The target is nexilin, possibly a single domain of it: MKSLFMPILSPKTPTIPVSLKQSLDSIYSRSGAPWFKKSLKNTSVVDGEPVRFTVKITGEPKPQVTWWFEGEMLQDSEDYQYIERGETYCLYLPETFPEDEGEYMCKAVNNRGTSASTCILTIESKS

The starting antibody Fv, numbered sequentially along each chain: VH: EVQLVESGGGLVQPGKSLKLSCEASGFTFSKHDMHWVRQAPGRGLESVAYITRKSSSGKYADAVKGRFTVSRDNAKNLLFLQMNILKSEDTAMYYCARPGTFGIYWGQGTMVTVSS VL: DIQMTQSPSSLPASLGDRVTINCQASQDIIYLLNWYQQKPGKAPKLLIYYASKLADGVPSRFSGSGSGRDSSFTISSLESEDIGSYYCQQGKYANLTFGPGTKLEIK

Co-folded model of the target and the binder:
């Protein structure tokens, strides 16, 4: 298996979280919803060179993360390496091709909410 | 709109070869992984093979490993399935498929019949 | 390899019945499960995606639920046009994997 974490995609959860406690926490709290401490950035690389997309995401419970290219979820494949360490998540392409140019998205989901970050990868021609 | 059109099916004898083609339109073919799925008469759907958009090696179901080869030509928007050493159990409708956000986009299928 | 199971394999039912089909994956697939209807001689038609979302143009009598390894599909009131085969399909792993199918027949 090339990746230790799998891309996930889930239905959008309600914006009003459900609490197991009998309190007002489920109505007023967004304190567990995923959010990006470090968002994706637009990146340009030369055809054939590697690229690494890095985000930092916090949330409670720990969010499940999926990666998307051009509106389609990336699946387990030899073409991608997925790295997770603590709150840091990376998508690594060891070798890029012109076909890799486009919009990438990282989507984070837990039972408190959903958050996403996007960027554009540009592939420059070889000299 | 996404369109997938399969061709190349037909009647062949066991042990022979056949090459299927799928012509894609309505999307940027080179940016998508592509799949072959088959369905034997009266049976369920079975994934046969897929190939990523980078045209590296394909992946295969156990039943077809070593006999089938998936390939693609991104310049011509074509997906291929080379089927060698055909067996009667390979008799099925073969579909070209592209996974998407809203499920799988399917072609109409092309029928392969392996019979003496 | 991820494996999908589906029950029942055959489901005779009467018009107006509520019918339920179950699907189980051998590994956690979260919400990445689709349901398809297939008529004889036709390609499968998407009914439900992401376990519970109704595809465009699909009647509201169809619904789905579940997460993790277990999912279910329900027709709230069976109509004659609902005859056909139903398949679940996991979308988490690149090797598309289908359940073995449920043949729905009207008595």
């Amino acid at each position: 298996m090339k990746s230790l974490f799998m891309p996930i995609l889930s239905p959008k959860t309600p914006t009003i979280p459900v609490s197991l406690k009998q309190s007002l926490d489920s109505i007023y709290s967004r304190s567990g919803a995923p959010w990006f401490k470090k968002s994706l950035k637009n990146t340009s690389v030369v055809d054939g060179e590697p690229v690494r997309f890095t985000v930092k995401i916090t949330g409670e419970p720990k969010p499940q993360v999926t990666w998307w290219f051009e509106g389609e979820m990336l699946q387990d494949s030899e073409d991608y390496q997925y790295i997770e360490r603590g709150e840091t998540y990376c998508l690594y392409l060891p070798e890029t091709f012109p076909e890799d140019e486009g919009e990438y998205m990282c989507k984070a989901v837990n039972n408190r909410g959903t958050s996403a970050s996007t960027c554009i990868l540009t592939i420059e021609s070889k000299s | 709109e996404v369109q997938l059109v399969e061709s190349g099916g037909g009647l062949v004898q066991p042990g022979k070869s056949l090459k299927l083609s799928c012509e894609a339109s309505g999307f940027t073919f080179s940016k998508h992984d592509m799949h072959w799925v088959r369905q034997a008469p009266g049976r369920g759907l079975e994934s046969v093979a897929y190939i990523t958009r980078k045209s590296s090696s394909g992946k295969y179901a156990d039943a077809v490993k070593g006999r089938f080869t998936v390939s693609r030509d991104n310049a011509k928007n074509l997906l291929f399935l080379q089927m060698n050493i055909l067996k009667s159990e390979d008799t099925a409708m073969y579909y070209c498929a592209r996974p998407g956000t809203f499920g799988i986009y399917w072609g109409q299928g092309t029928m392969v019949t392996v019979s003496s | 390899d991820i494996q999908m199971t589906q029950s029942p394999s055959s489901l005779p039912a009467s018009l107006g019945d509520r019918v339920t089909i179950n699907c189980q994956a051998s590994q956690d697939i979260i919400y990445l499960l689709n349901w398809y209807q297939q008529k004889p001689g036709k390609a499968p038609k998407l009914l439900i995606y992401y376990a519970s979302k109704l595809a465009d143009g699909v009647p509201s009598r169809f619904s789905g639920s579940g997460s993790g390894r277990d999912s279910s599909f329900t027709i709230s009131s069976l109509e004659s046009e609902d005859i056909g085969s139903y398949y679940c399909q996991q979308g988490k792993y690149a090797n598309l994997t289908f359940g073995p199918g449920t043949k729905l027949e009207i008595k």

All structures and binding effects described here are model predictions, not experimental findings.

## Design 1: heavy-chain Thr101

The first design put phenylalanine in place of heavy-chain Thr101, a CDR-H3 residue that packed against the target's Trp68 and hydrogen-bonded to its Glu72 and Gly71 backbone. The predicted effect on binding was unfavorable. No reliable pose emerged, perhaps because a bulky ring cannot replace a small hydrogen-bonding side chain here.

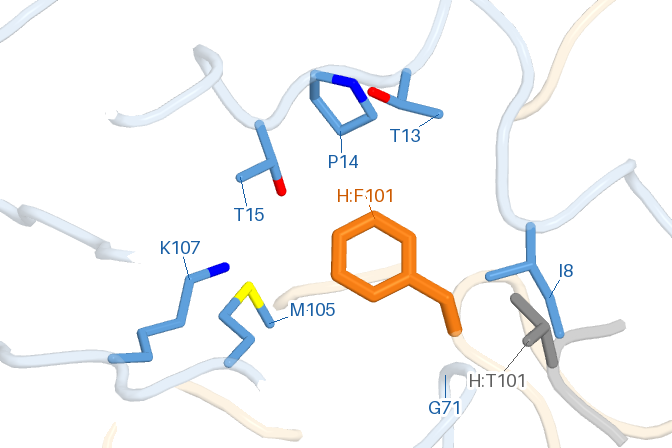
Phenylalanine (orange) in place of heavy-chain Thr101 (gray), with target residues including Gly71, Met105 and Lys107 in blue. Dashes in these pictures mark polar contacts in a single prediction; the text follows the consensus of the predictions, so the two can differ.

## Design 2: light-chain Tyr31

Threonine replaced light-chain Tyr31, a CDR-L1 residue with no consistent target contact. The model suggested looser binding than for the parent sequence, still the starting antibody. The pose was uncertain, and the contacts did not explain the loss.

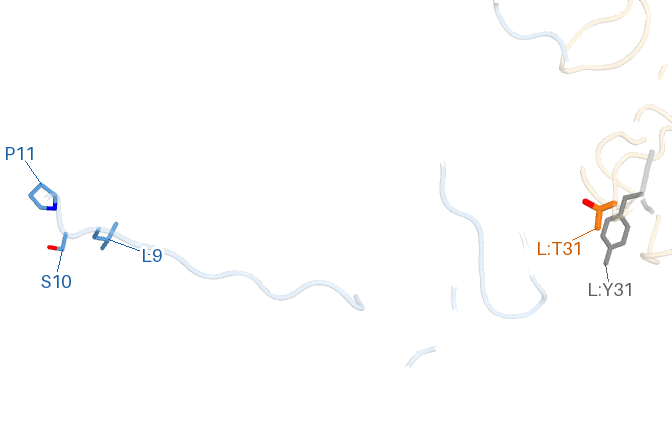
Threonine in place of light-chain Tyr31, with target Leu9, Ser10 and Pro11.

## Design 3: heavy-chain Pro99

Isoleucine took the place of heavy-chain Pro99, which only grazed the target's Glu72 from CDR-H3. This design was expected to fall short of the parent sequence and could not be placed with confidence. Proline restricts the backbone, so it may have been holding the loop in shape.

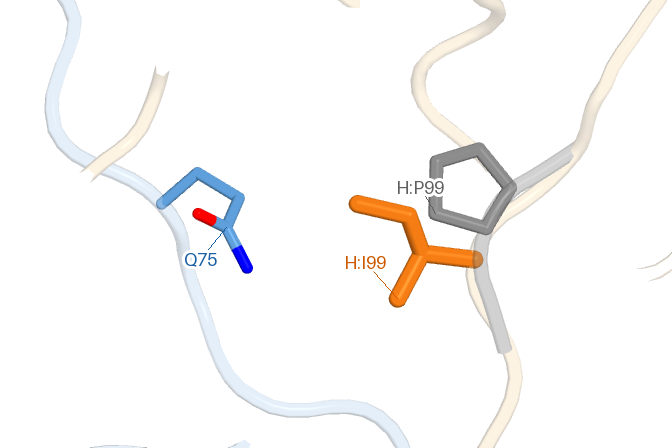
Isoleucine in place of heavy-chain Pro99, with target Gln75.

## Design 4: light-chain Tyr31

Next came histidine in place of light-chain Tyr31, which lacked a steady partner on the target. The substitution was predicted to reduce affinity, again without a dependable pose. Since neither threonine nor a smaller aromatic ring could stand in, tyrosine may have played a structural role.

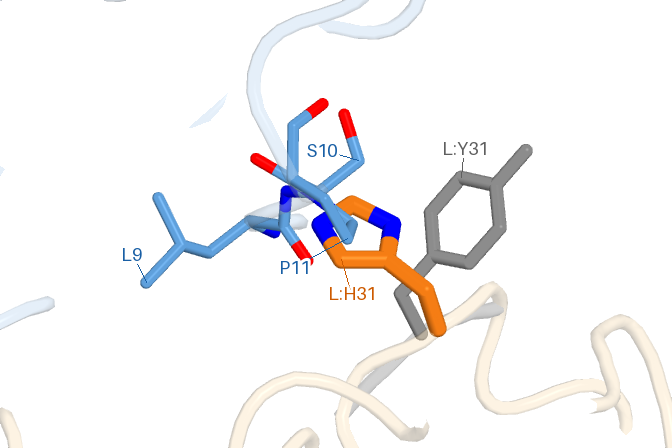
Histidine in place of light-chain Tyr31, overlaid on the earlier pose, with target Leu9, Ser10 and Pro11.

## Design 5: light-chain Ile30

Phenylalanine replaced light-chain Ile30, which rested against the target's Gln64 from CDR-L1. All told, predicted binding was about the same, and the parent sequence stayed. The ring also packed against Gln64, so its extra size apparently added little.

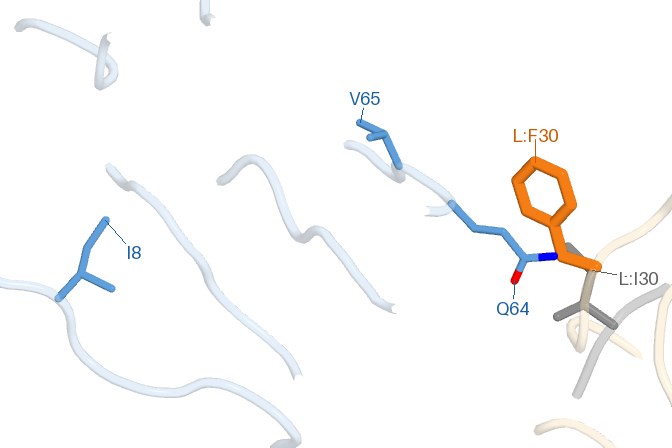
Phenylalanine in place of light-chain Ile30, with target Ile8, Gln64 and Val65.

## Design 6: light-chain Gly91

This design had lysine in place of light-chain Gly91, whose backbone in CDR-L3 hydrogen-bonded to the target's Gln75. The model classed it as affinity-reducing and gave no trustworthy pose. A long side chain may have crowded the close approach that glycine allowed.

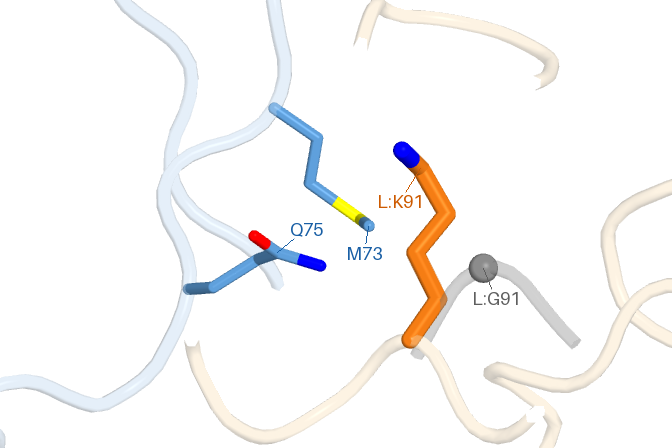
Lysine in place of light-chain Gly91, with target Met73 and Gln75.

## Design 7: light-chain Tyr50

Serine replaced light-chain Tyr50, a CDR-L2 residue that just brushed the target's Trp68. The computed verdict on binding was neutral, and the substitution was not kept. Serine made no lasting contact, suggesting that the ring had contributed little.

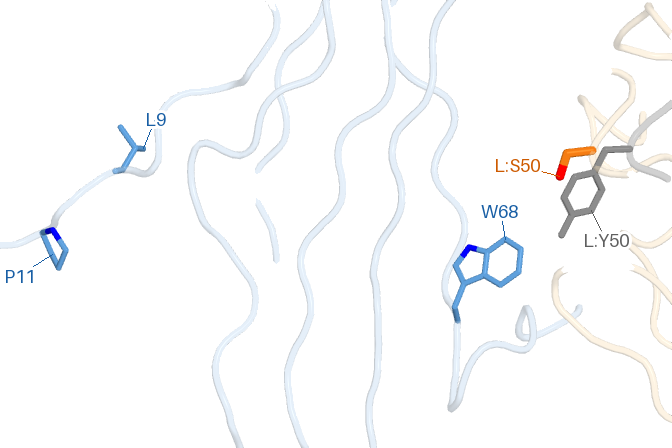
Serine in place of light-chain Tyr50, with target Leu9, Pro11 and Trp68.

## Design 8: light-chain Lys92

Leucine went in place of light-chain Lys92, which lightly touched the target's Gln75 and Asp76 from CDR-L3. Predicted binding was far looser than for the parent sequence, and the pose was uncertain. Losing a positive charge near the acidic stretch of Asp76, Glu78 and Asp79 may have mattered, though such slight contacts did not account for so large a drop.

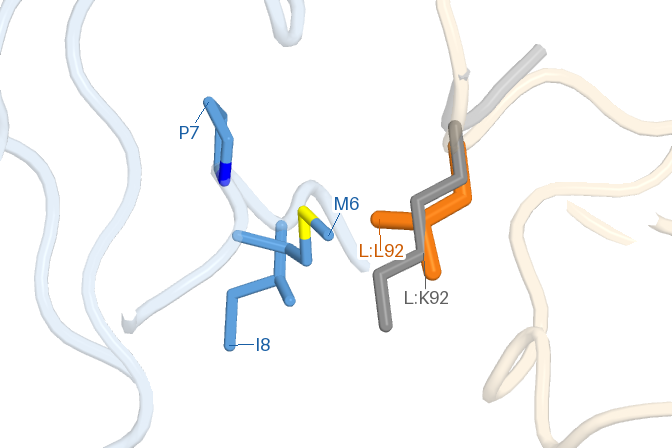
Leucine in place of light-chain Lys92, overlaid on the earlier pose, with target Met6, Pro7 and Ile8.

## Design 9: light-chain Gly91

Glutamate replaced light-chain Gly91, the backbone partner of the target's Gln75. The design was expected to bind less well than the parent sequence, and no convincing pose was found. With both charges disfavored, the likelier problem was side-chain bulk or the loss of glycine's backbone freedom.

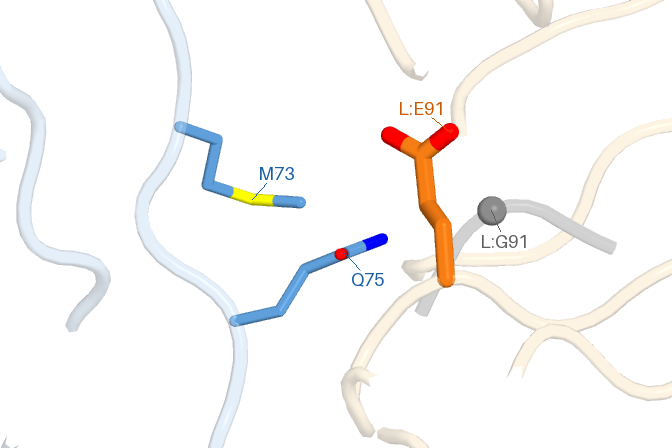
Glutamate in place of light-chain Gly91, with target Met73 and Gln75.

## Design 10: light-chain Tyr93

Phenylalanine stood in place of light-chain Tyr93, another CDR-L3 residue whose backbone bonded to the target's Gln75. The substitution was predicted to be affinity-neutral and was not carried forward. The backbone bond survived and the ring packed against target Asp76, so the hydroxyl seemed dispensable.

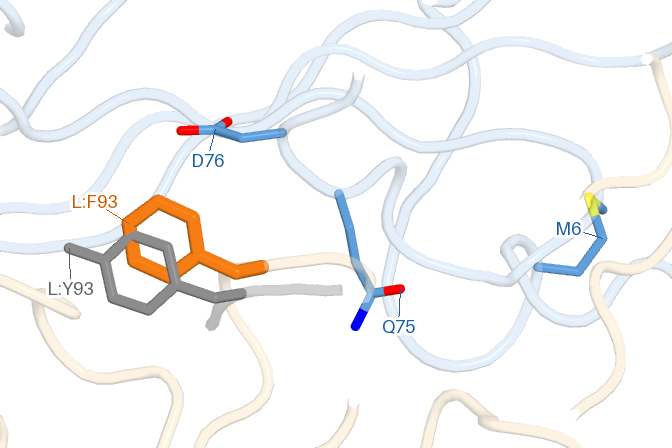
Phenylalanine in place of light-chain Tyr93, with target Met6, Gln75 and Asp76.

## Design 11: light-chain Ala94

Leucine replaced light-chain Ala94, which made only glancing contact with the target's Gln75 and Asp76 from CDR-L3. Overall, the modelled binding was little different, leaving the parent sequence unchanged. Leucine packed against target Gln75 and Ser77 and formed a backbone-to-backbone hydrogen bond with Asp76, but these additions brought no clear benefit.

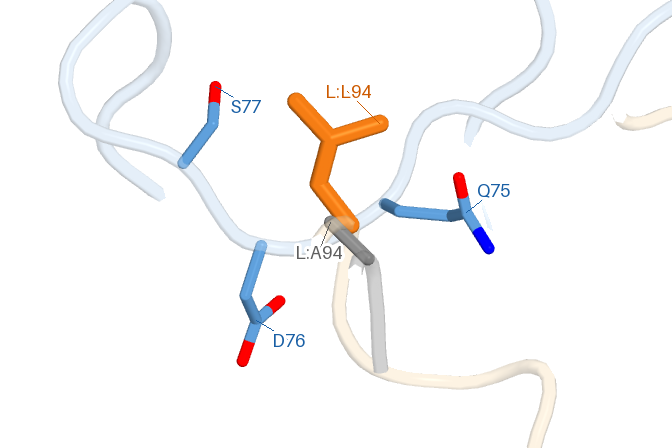
Leucine in place of light-chain Ala94, with target Gln75, Asp76 and Ser77.

## Design 12: light-chain Tyr50

Here leucine took the place of light-chain Tyr50 and its faint contact with the target's Trp68. The prediction classed this as affinity-neutral, and tyrosine stayed. Leucine only skimmed target Met73. Together with the serine result, this suggested a tolerant, peripheral position.

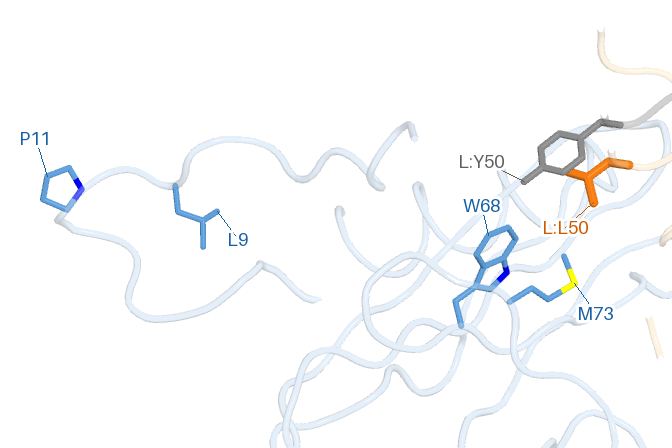
Leucine in place of light-chain Tyr50, with target Leu9, Pro11, Trp68 and Met73.

## Design 13: light-chain Ala94

Isoleucine replaced light-chain Ala94, which sat at the fringe of the target's Gln75 and Asp76. The predicted effect on binding was favorable, and this design became the parent sequence.

Isoleucine packed against target Ser77 and made a backbone-to-backbone hydrogen bond with Asp76. Elsewhere, light-chain Tyr50 settled against target Met73, while heavy-chain Asp33 came close to the like-charged target Asp79. Leucine had made the same Ser77 and Asp76 contacts, so those alone did not explain the gain. Isoleucine's branching next to the backbone may have steadied the loop.

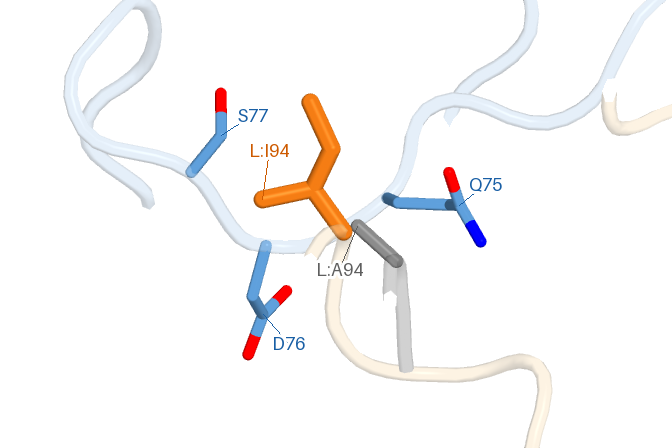
Isoleucine in place of light-chain Ala94, with target Gln75, Asp76 and Ser77.

## Design 14: heavy-chain Lys31

This design put isoleucine in place of heavy-chain Lys31 in CDR-H1. The lysine had packed against the target's Phe69 and Glu70, formed a salt bridge with Glu70 and hydrogen-bonded to the Glu101 backbone. Binding was predicted to be looser than for the new parent sequence.

Isoleucine packed against target Phe69 and Glu99 but could make neither polar interaction, which probably explained the loss on this acidic surface. Heavy-chain Arg53 also lost touch with Phe69, while heavy-chain Thr101 gained a bond to the target's Met73 backbone.

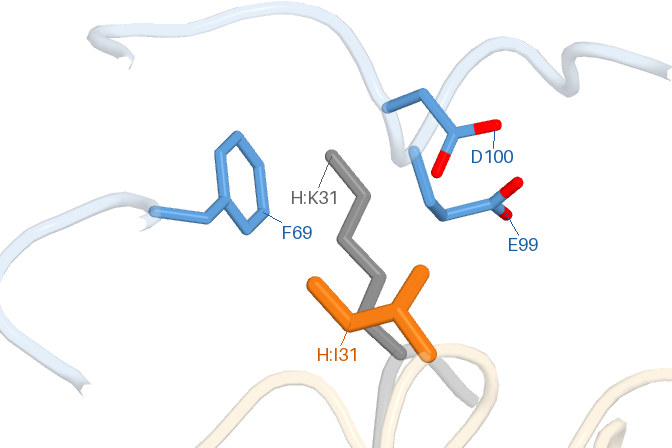
Isoleucine in place of heavy-chain Lys31, with the earlier binder overlaid on the new pose beside target Phe69, Glu99 and Asp100.

## Design 15: heavy-chain Thr52

Proline replaced heavy-chain Thr52, a CDR-H2 residue that packed against and hydrogen-bonded to the target's Asp79. The design was expected to trail the parent sequence in binding. Proline hardly reached Asp79 and has no hydrogen-bond donor, so the missing bond was a likely cause.

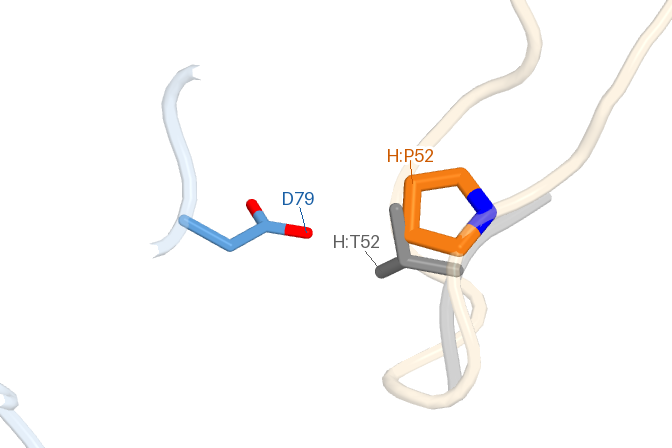
Proline in place of heavy-chain Thr52, with target Asp79.

## Design 16: heavy-chain Thr101

Asparagine went in place of heavy-chain Thr101, which packed against the target's Trp68 and bonded to its Glu72 and Gly71 backbone. The substitution was predicted to enhance affinity and joined light-chain Ile94 in the parent sequence.

Asparagine hydrogen-bonded to the backbones of both target Gly71 and Met73, and packed against Glu72 instead of bonding to it. Its amide probably suited this run of exposed backbone, offering polar groups that phenylalanine lacked.

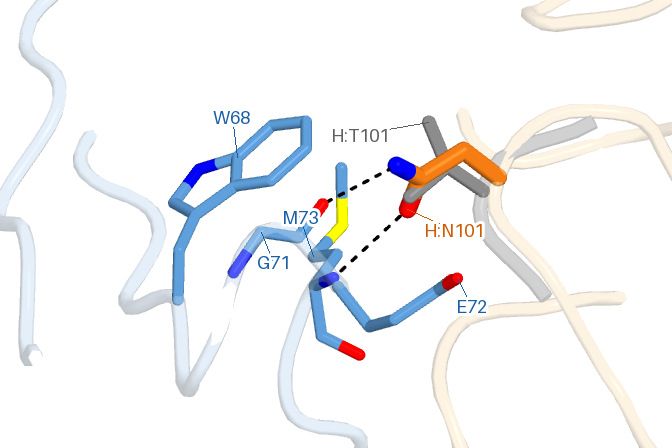
Asparagine in place of heavy-chain Thr101, with target Trp68, Gly71, Glu72 and Met73.

## Design 17: heavy-chain Asp33

Proline replaced heavy-chain Asp33, a CDR-H1 residue whose negative charge lay near the target's Asp79. All told, the design was predicted to bind more strongly than the parent sequence, and the substitution was kept.

Proline made no stable target contact, but heavy-chain Arg53 gained a salt bridge with target Asp79 and packing against Tyr80 and Phe97. In exchange, heavy-chain Lys31 lost its bond to the Glu101 backbone, Arg53 left Phe69, and heavy-chain Lys54 left Asp79. Relief of charge repulsion was a plausible cause, although proline could also have stiffened the loop.

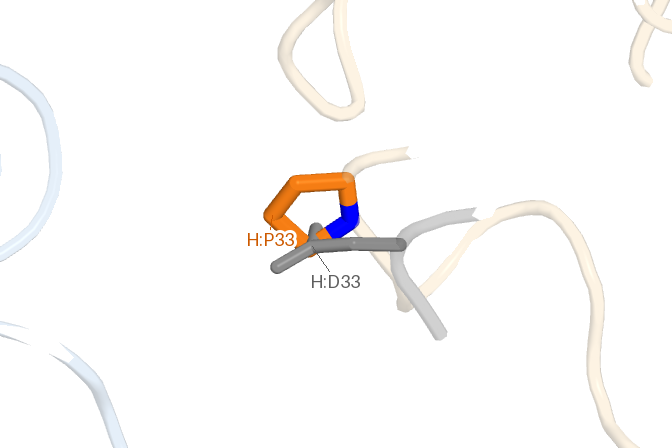
Proline in place of heavy-chain Asp33, with no target residue near enough to be drawn.

## What the predictions favor against nexilin

The best design combined heavy-chain Pro33 and Asn101 with light-chain Ile94. It had a confidently modelled interface and was predicted to bind far better than the starting antibody.

Its sequence: VH: EVQLVESGGGLVQPGKSLKLSCEASGFTFSKHPMHWVRQAPGRGLESVAYITRKSSSGKYADAVKGRFTVSRDNAKNLLFLQMNILKSEDTAMYYCARPGNFGIYWGQGTMVTVSS VL: DIQMTQSPSSLPASLGDRVTINCQASQDIIYLLNWYQQKPGKAPKLLIYYASKLADGVPSRFSGSGSGRDSSFTISSLESEDIGSYYCQQGKYINLTFGPGTKLEIK

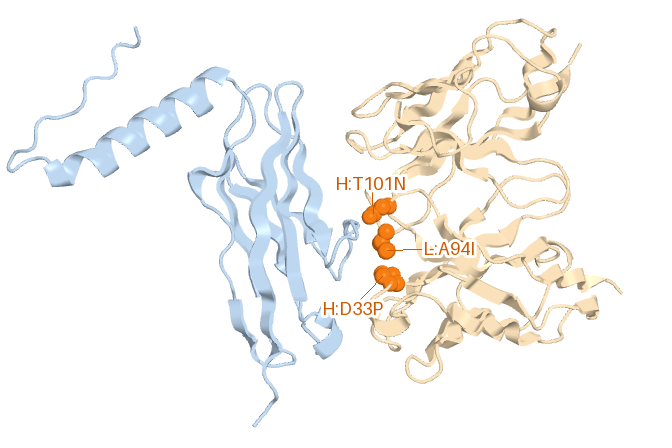
The whole final complex, with the target in pale blue, the binder in pale orange and the substituted side chains as orange spheres.

The predictions favored positive charges and hydrogen-bond donors facing the target's acidic residues. In the final heavy chain, Lys31 paired with target Glu70, Arg53 with Asp79 and Asp100, and Arg98 with Glu72, though neither arginine was varied. Position 52 favored threonine's hydroxyl beside target Asp79, position 33 an uncharged proline over aspartate, and position 101 a compact amide facing the target's Gly71 and Met73 backbones.

In the light chain, residues 91 to 94 held the target's Gln75 and Asp76 through backbone hydrogen bonds. The preferred side chains were glycine at 91, lysine at 92 and isoleucine at 94, with either tyrosine or phenylalanine at 93. Light-chain positions 30 and 50 tolerated the substitutions tried but offered no predicted gain.

The predictions argued against long charged side chains at light-chain 91, a bulky ring at heavy-chain 101, and hydrophobic replacements for heavy-chain Lys31 or, above all, light-chain Lys92. They also favored keeping heavy-chain Pro99 and light-chain Tyr31, which seemed to matter despite having little initial contact with the target.